# Editing a minibinder against ribosomal protein bL17

The target is bL17, a protein of the large subunit of the bacterial ribosome.

Target sequence: MRHRKSGRQLNRNSSHRQAMFRNLASALVSHEIIKTTLPKAKELRRVVEPLITLAKVDSVANRRLAFARTRNVETVAKLFNELGPRFAQRAGGYTRILKCGFRAGDNAPMAYIELVDRPEVAEATTEE

Starting minibinder, 64 residues: QEDYEEEYTEEQIREIFREFFRENVKRFGKLNLDRVRAVEALVADDPEVKEIFEEEYEKFLKSQ

The predicted pose of the binder on its target:
Amino acid sequence: MRHRKSGRQLNRNSSHRQAMFRNLASALVSHEIIKTTLPKAKELRRVVEPLITLAKVDSVANRRLAFARTRNVETVAKLFNELGPRFAQRAGGYTRILKCGFRAGDNAPMAYIELVDRPEVAEATTEE
Amino acid sequence: QEDYEEEYTEEQIREIFREFFRENVKRFGKLNLDRVRAVEALVADDPEVKEIFEEEYEKFLKSQ
């Protein structure tokens, strides 16, 4: 049906970006803070915050939607078992971006993105 | 099928959206717009899935 509307250019870019952000979303949910480029941090926020909004209501459909986006059972479990309840009373703004200079070599703008209200005992893992 | 990571089929995605809308109304008495917008945001970067979501949303609203 949608031969041209399969969006060869957009769909390919979206599929590639979907896979990358699937991995970034799982890392952010797991570690609750990660370091990445500023554009990726901004885009990752747009992926993770809707997931947390869904996780506030634990249902089969919501878990399936979260799995479709993340493709990681452990990520879905943490979203619904821990993050949903943690952010239940917050209307949004579950992440914070902290600019942190530029990467050597390509001078990419870098940032930390983190979940707000992090448990104090959580130790951030330094990742690029 | 060369890809070992399975994607949902179109039929599966449609049923997931239908279940989402039905469960949303069952739980909240009406569609909760914050939840609907969250799903819309999740599919925004995939035009094919976004179109499917919009179709199922319209069908659901018509059936209310």

The site on bL17 is largely helical, with nonpolar side chains (P50, L51, V57, L65, A68) alongside arginines (R64, R69, R71). The starting binder meets it with its first two helices and neighbouring loops.

Each trial edits the incumbent, the best design so far, and is compared with it. All structures and outcomes here are computed predictions, untested by experiment.

## Trial 1: E to F at position 51

Q: Is predicted complex formation favoured or disfavoured by this edit?

A: Neither; it is about the same, so the incumbent stays. Neither glutamate nor phenylalanine keeps a lasting hold on the target from this spot in the binder's third helix.

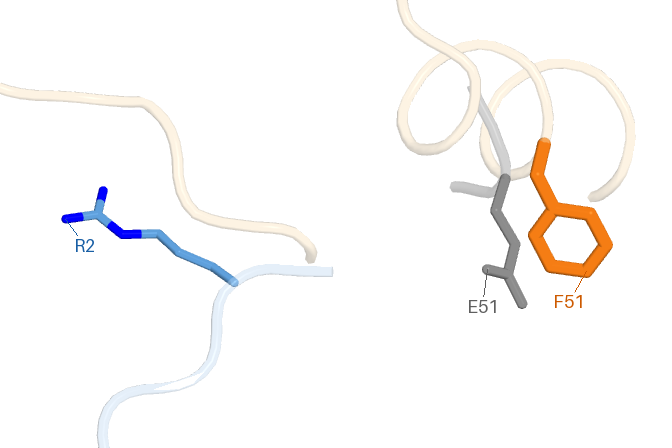
E to F at position 51, with the old side chain in gray, the new in orange and target R2 in blue. In every panel, a dashed line is a polar contact in that particular model; the text goes by what most predictions agree on, which may be fewer bonds.

## Trial 2: Y to F at position 8

Q: How does this edit change predicted binding?

A: It erodes binding. Either ring rests on target A68, but without this loop residue's hydroxyl the binder shifts, and its E19 trades a salt bridge with target R64 for packing on A61.

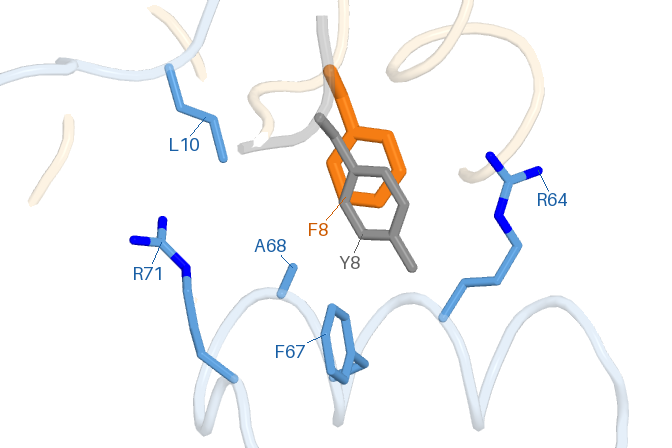
Y to F at position 8, with target L10, R64, F67, A68 and R71.

## Trial 3: A to M at position 38

Q: Does methionine here favour or disfavour modelled binding?

A: It strongly disfavours binding. Alanine on the second helix fits against target P50 and T53; with methionine, the binder cannot be placed reliably. There is probably too little room.

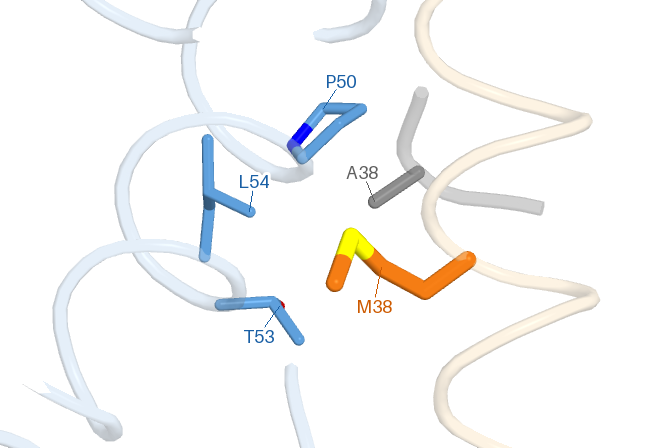
A to M at position 38, with target P50, T53 and L54.

## Trial 4: Y to W at position 8, E to S at position 19

Q: Does this variant show enhanced predicted affinity over the incumbent?

A: No, greatly diminished. The incumbent's Y8 lies on target A68 and its E19 pairs with target R64, while the variant has no dependable docking position. Either edit could be responsible.

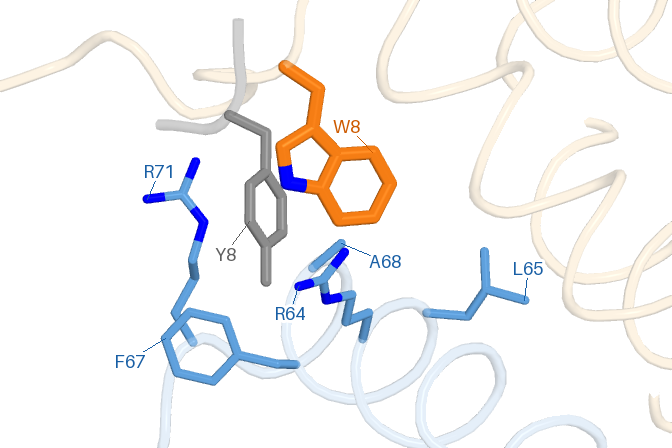
Y to W at position 8, with target R64, L65, F67, A68 and R71.

## Trial 5: Y to I at position 8

Q: Is computed complex formation favoured or disfavoured by isoleucine?

A: Strongly disfavoured. The binder's placement becomes uncertain. Isoleucine is nonpolar, but its branched shape may be a poor substitute for a flat ring against target A68.

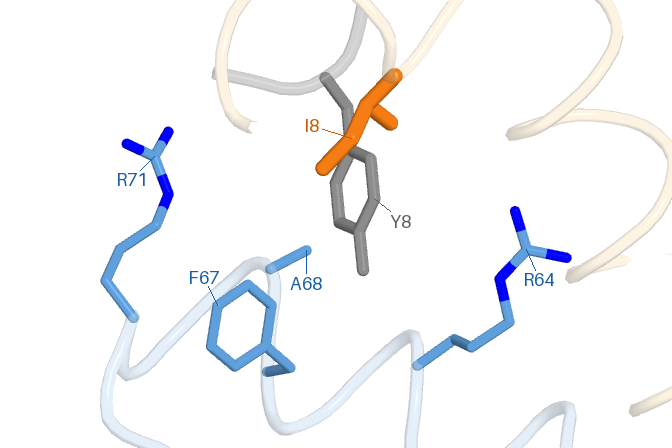
Y to I at position 8, with target R64, F67, A68 and R71.

## Trial 6: F to Y at position 17, E to K at position 23

Q: What do these edits do to predicted binding?

A: They erode it sharply, leaving no clear binding mode. Beforehand, binder F17 meets target L65, and binder E23 grazes target S59 and A61. A buried hydroxyl or the reversed charge could be the cause.

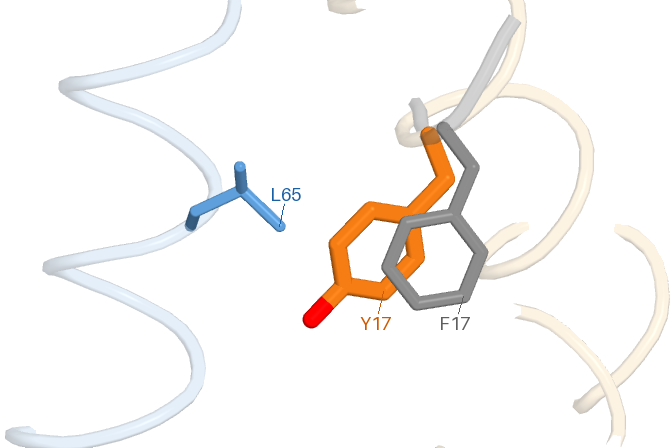
F to Y at position 17, overlaid on the incumbent's pose, with target L65.

## Trial 7: V to F at position 39

Q: Is phenylalanine expected to favour or disfavour binding?

A: It heavily disfavours it. Valine sits against target L65, and the variant finds no convincing fit. The larger ring probably crowds the interface.

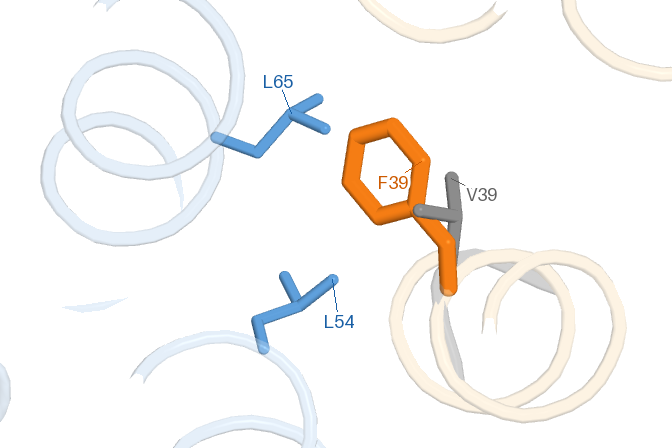
V to F at position 39, overlaid on the incumbent's pose, with target L54 and L65.

## Trial 8: D to F at position 46

Q: Is this variant's predicted affinity enhanced?

A: Yes, and it becomes the incumbent. Aspartate only brushes target Q18, whereas phenylalanine packs against Q18 and R69; binder L42 also reaches R69. The ring plausibly suits the carbon stretches of these polar side chains.

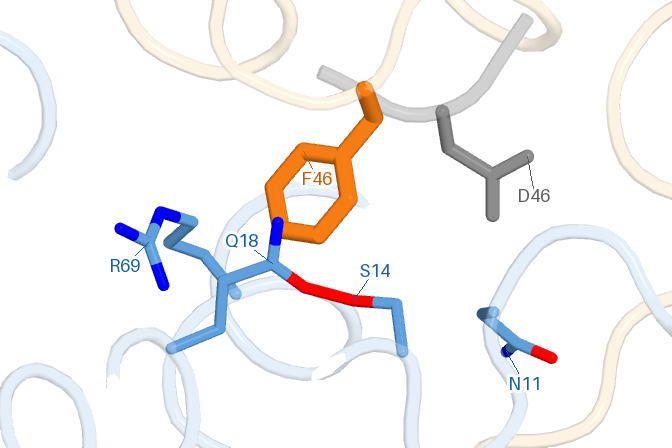
D to F at position 46, with target N11, S14, Q18 and R69.

## Trial 9: I to M at position 13, E to L at position 19

Q: Is modelled complex formation favoured or disfavoured by this pair?

A: Strongly favoured, and both edits carry forward. Position 13 exchanges packing on target L10 for a light touch on L65. At position 19, glutamate only skims target A61 and R64 in the incumbent, while leucine settles onto V60 and A61.

The binder shifts: its E23 hydrogen-bonds to the target's A61 backbone, its D45 pairs with target R46, and its L42 leaves target R69. Leucine's nonpolar fit is a plausible contributor, but the pair shares the credit.

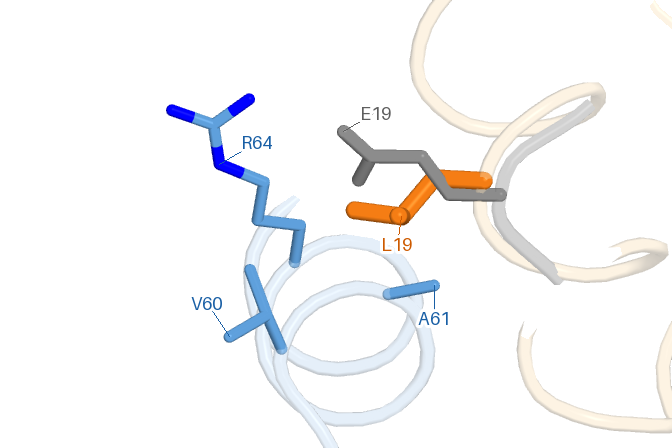
E to L at position 19, with target V60, A61 and R64.

## Trial 10: E to Q at position 7

Q: How does glutamine change computed binding?

A: It erodes binding. Yet glutamine packs against target R71, which glutamate only grazes, and the shifted binder sets its Y4 on target A68. These contacts do not explain the decline.

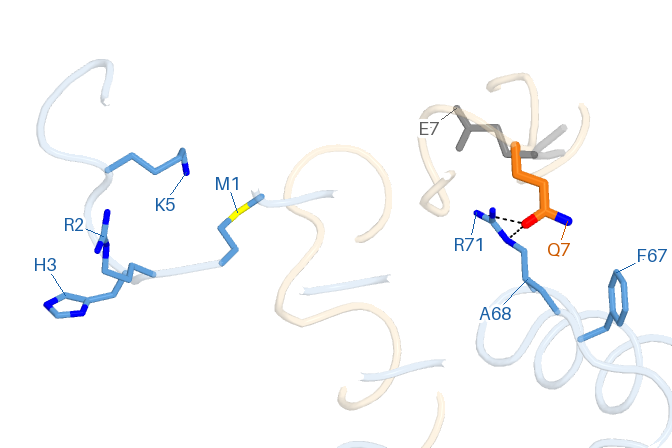
E to Q at position 7, with target residues including F67, A68 and R71.

## Trial 11: L to V at position 19

Q: Does valine favour or disfavour predicted binding?

A: It strongly disfavours binding. Packing on target V60 and A61 disappears, the binder moves, and its E23 loses the backbone hydrogen bond. Valine appears too short for this patch.

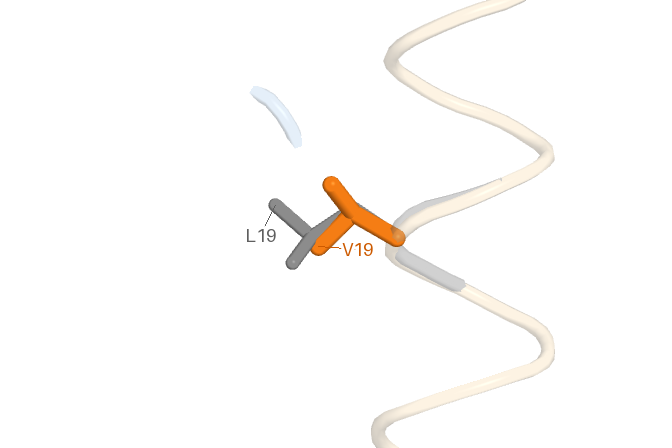
L to V at position 19, with the old binder overlaid on the new pose.

## Trial 12: E to R at position 23

Q: Is this variant expected to show enhanced affinity?

A: No, much diminished, with no trustworthy placement. Glutamate hydrogen-bonds to target S59 and the A61 backbone. Arginine, a positively charged donor, presumably cannot replace that acceptor.

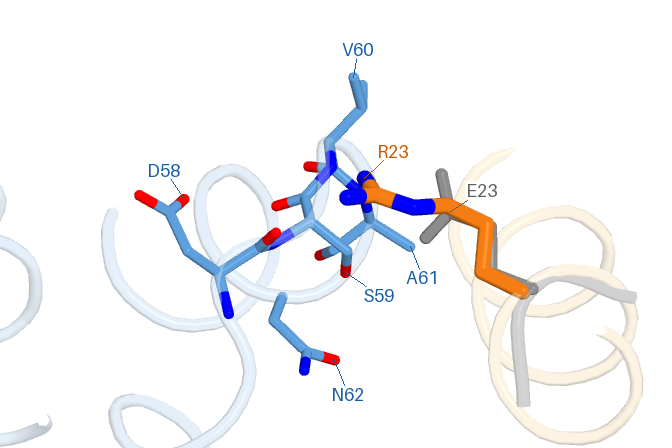
E to R at position 23, overlaid on the incumbent's pose, with target D58 through N62.

## Trial 13: F to M at position 28

Q: Is predicted complex formation favoured or disfavoured by methionine?

A: Strongly disfavoured. Phenylalanine leans on target V57, whereas the variant's docking is unresolved. A flexible chain may lack the broad, rigid face this contact needs.

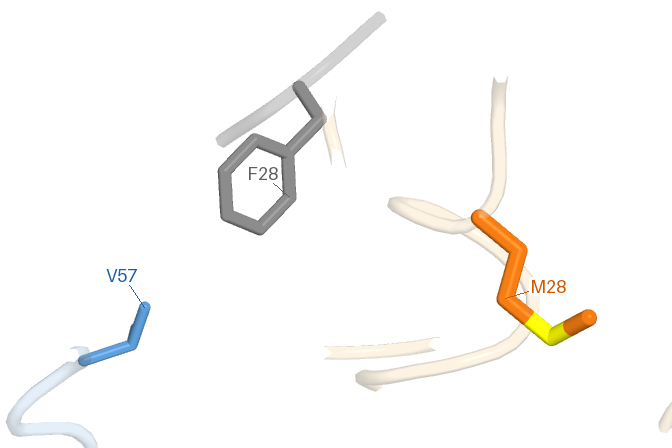
F to M at position 28, overlaid on the incumbent's pose, with target V57.

## Trial 14: E to L at position 6, A to W at position 38

Q: How does modelled binding respond to these edits?

A: It erodes severely, and no reliable complex emerges. In the incumbent, E6 makes a backbone hydrogen bond with target R71, and A38 nestles among target P50, T53 and L54. Tryptophan may overfill that space, as suspected for methionine, though its effect is not isolated.

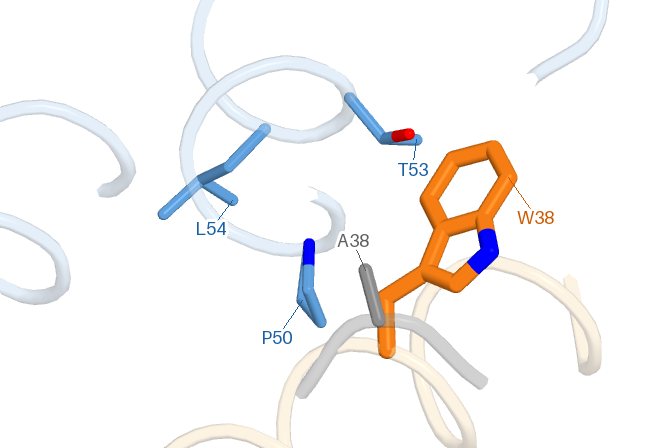
A to W at position 38, with target P50, T53 and L54.

## Trial 15: I to Q at position 16

Q: Does this edit favour or disfavour computed binding?

A: It greatly disfavours binding. Isoleucine lies against target R64 and L65; with glutamine, the binder's position is in doubt. A polar amide probably suits this greasy contact poorly.

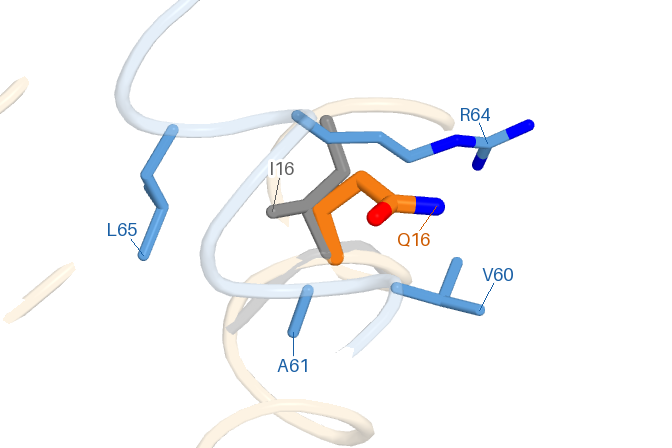
I to Q at position 16, overlaid on the incumbent's pose, with target V60, A61, R64 and L65.

## Trial 16: T to Q at position 9, E to Y at position 10

Q: Does this pair enhance predicted affinity?

A: No, it falls steeply. Position 9 gains a faint contact with target R71, and position 10 loses one with target G7. The cost may lie elsewhere: the binder shifts, separating its Y8 from target A68 and its D45 from target R46.

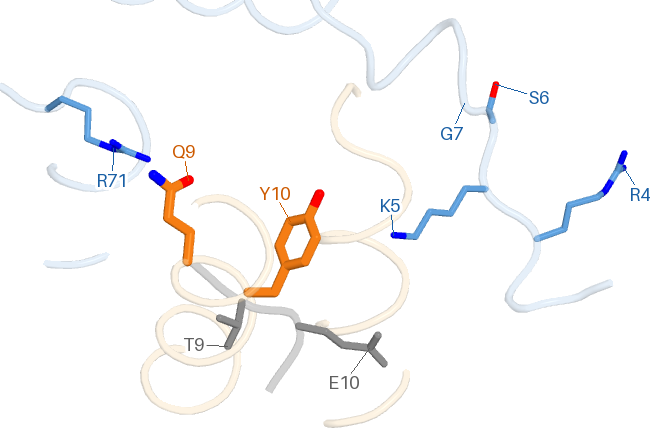
T to Q at position 9 and E to Y at position 10, with target R4 through G7 and R71.

## Trial 17: F to L at position 20

Q: Is modelled complex formation favoured or disfavoured by leucine?

A: Heavily disfavoured. Position 20 moves from target L65 to A61, while binder F17 loses target L65 and binder A38 loses target L54. New packing by binder R27 and V39 does not compensate, suggesting that the ring supports the surrounding fit.

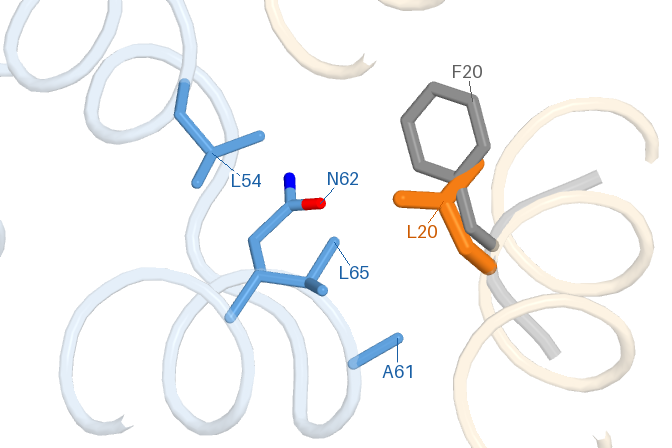
F to L at position 20, with target L54, A61, N62 and L65.

## Trial 18: V to A at position 49

Q: What does alanine do to predicted binding?

A: It erodes binding. Neither residue touches the target consistently, though the binder shifts and its L42 gains target R69. The contacts leave this unexplained; valine may help support the binder's fold.

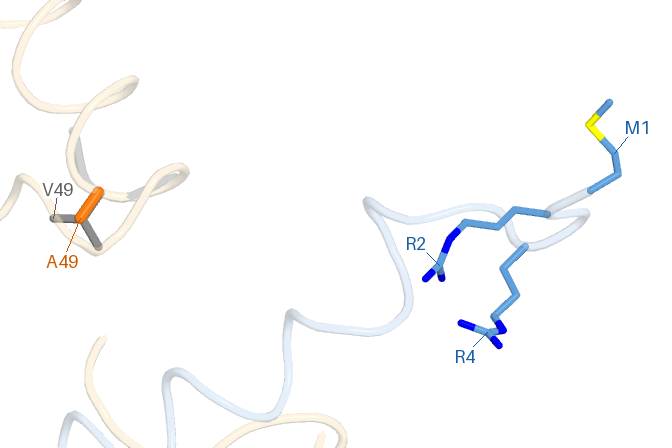
V to A at position 49, with target M1, R2 and R4.

## Trial 19: E to P at position 5

Q: Is proline expected to favour or disfavour binding?

A: It favours binding and is kept. Glutamate's salt bridge with target R71 gives way to a glancing contact with F67. In the shifted pose, binder E2 packs and pairs with target R64, and binder Y4 meets target F67, although binder D45 loses target R46. Proline's restricted backbone may help position this loop.

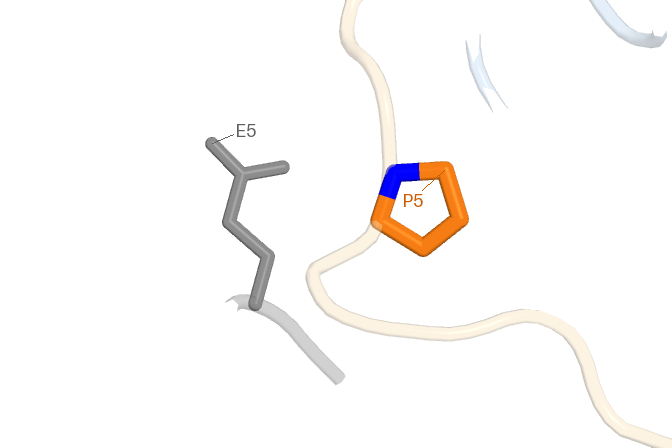
E to P at position 5, with the old binder overlaid on the new pose.

## The final design

The best design is the trial 19 variant, predicted to bind far better than the start. It carries E to P at position 5, I to M at position 13, E to L at position 19 and D to F at position 46, and its interface is modelled with confidence.

Final sequence: QEDYPEEYTEEQMREIFRLFFRENVKRFGKLNLDRVRAVEALVADFPEVKEIFEEEYEKFLKSQ

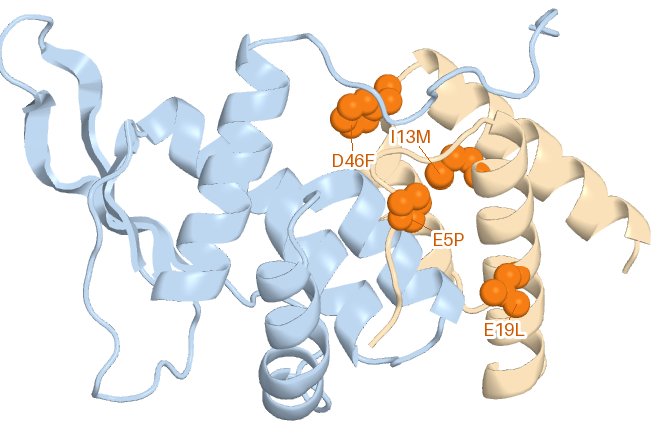
The final complex, with the target pale blue, the binder pale orange and side chains that differ from the start as orange spheres.

## What bL17 wants from a binder

The predictions favour a closely fitted nonpolar face on the binder's first helix: I16, F17 and F20 against target L65, L19 against target V60 and A61, and F28 against target V57. Shape matters, since leucine outranks valine at 19, and phenylalanine outranks leucine at 20 and methionine at 28. Beside this face, binder E23 supplies hydrogen bonds to target S59 and the A61 backbone.

On the second helix, they favour compact A38 and V39, which join L42 around target L54. In the loops, they favour tyrosine at 8 against target A68, phenylalanine at 46 against target Q18 and R69, and proline at 5, with acidic E2 and E7 meeting target arginines.

They argue against bulk at binder positions 38 and 39, a polar side chain at 16, positive charge at 23, and trimming the valine at 49.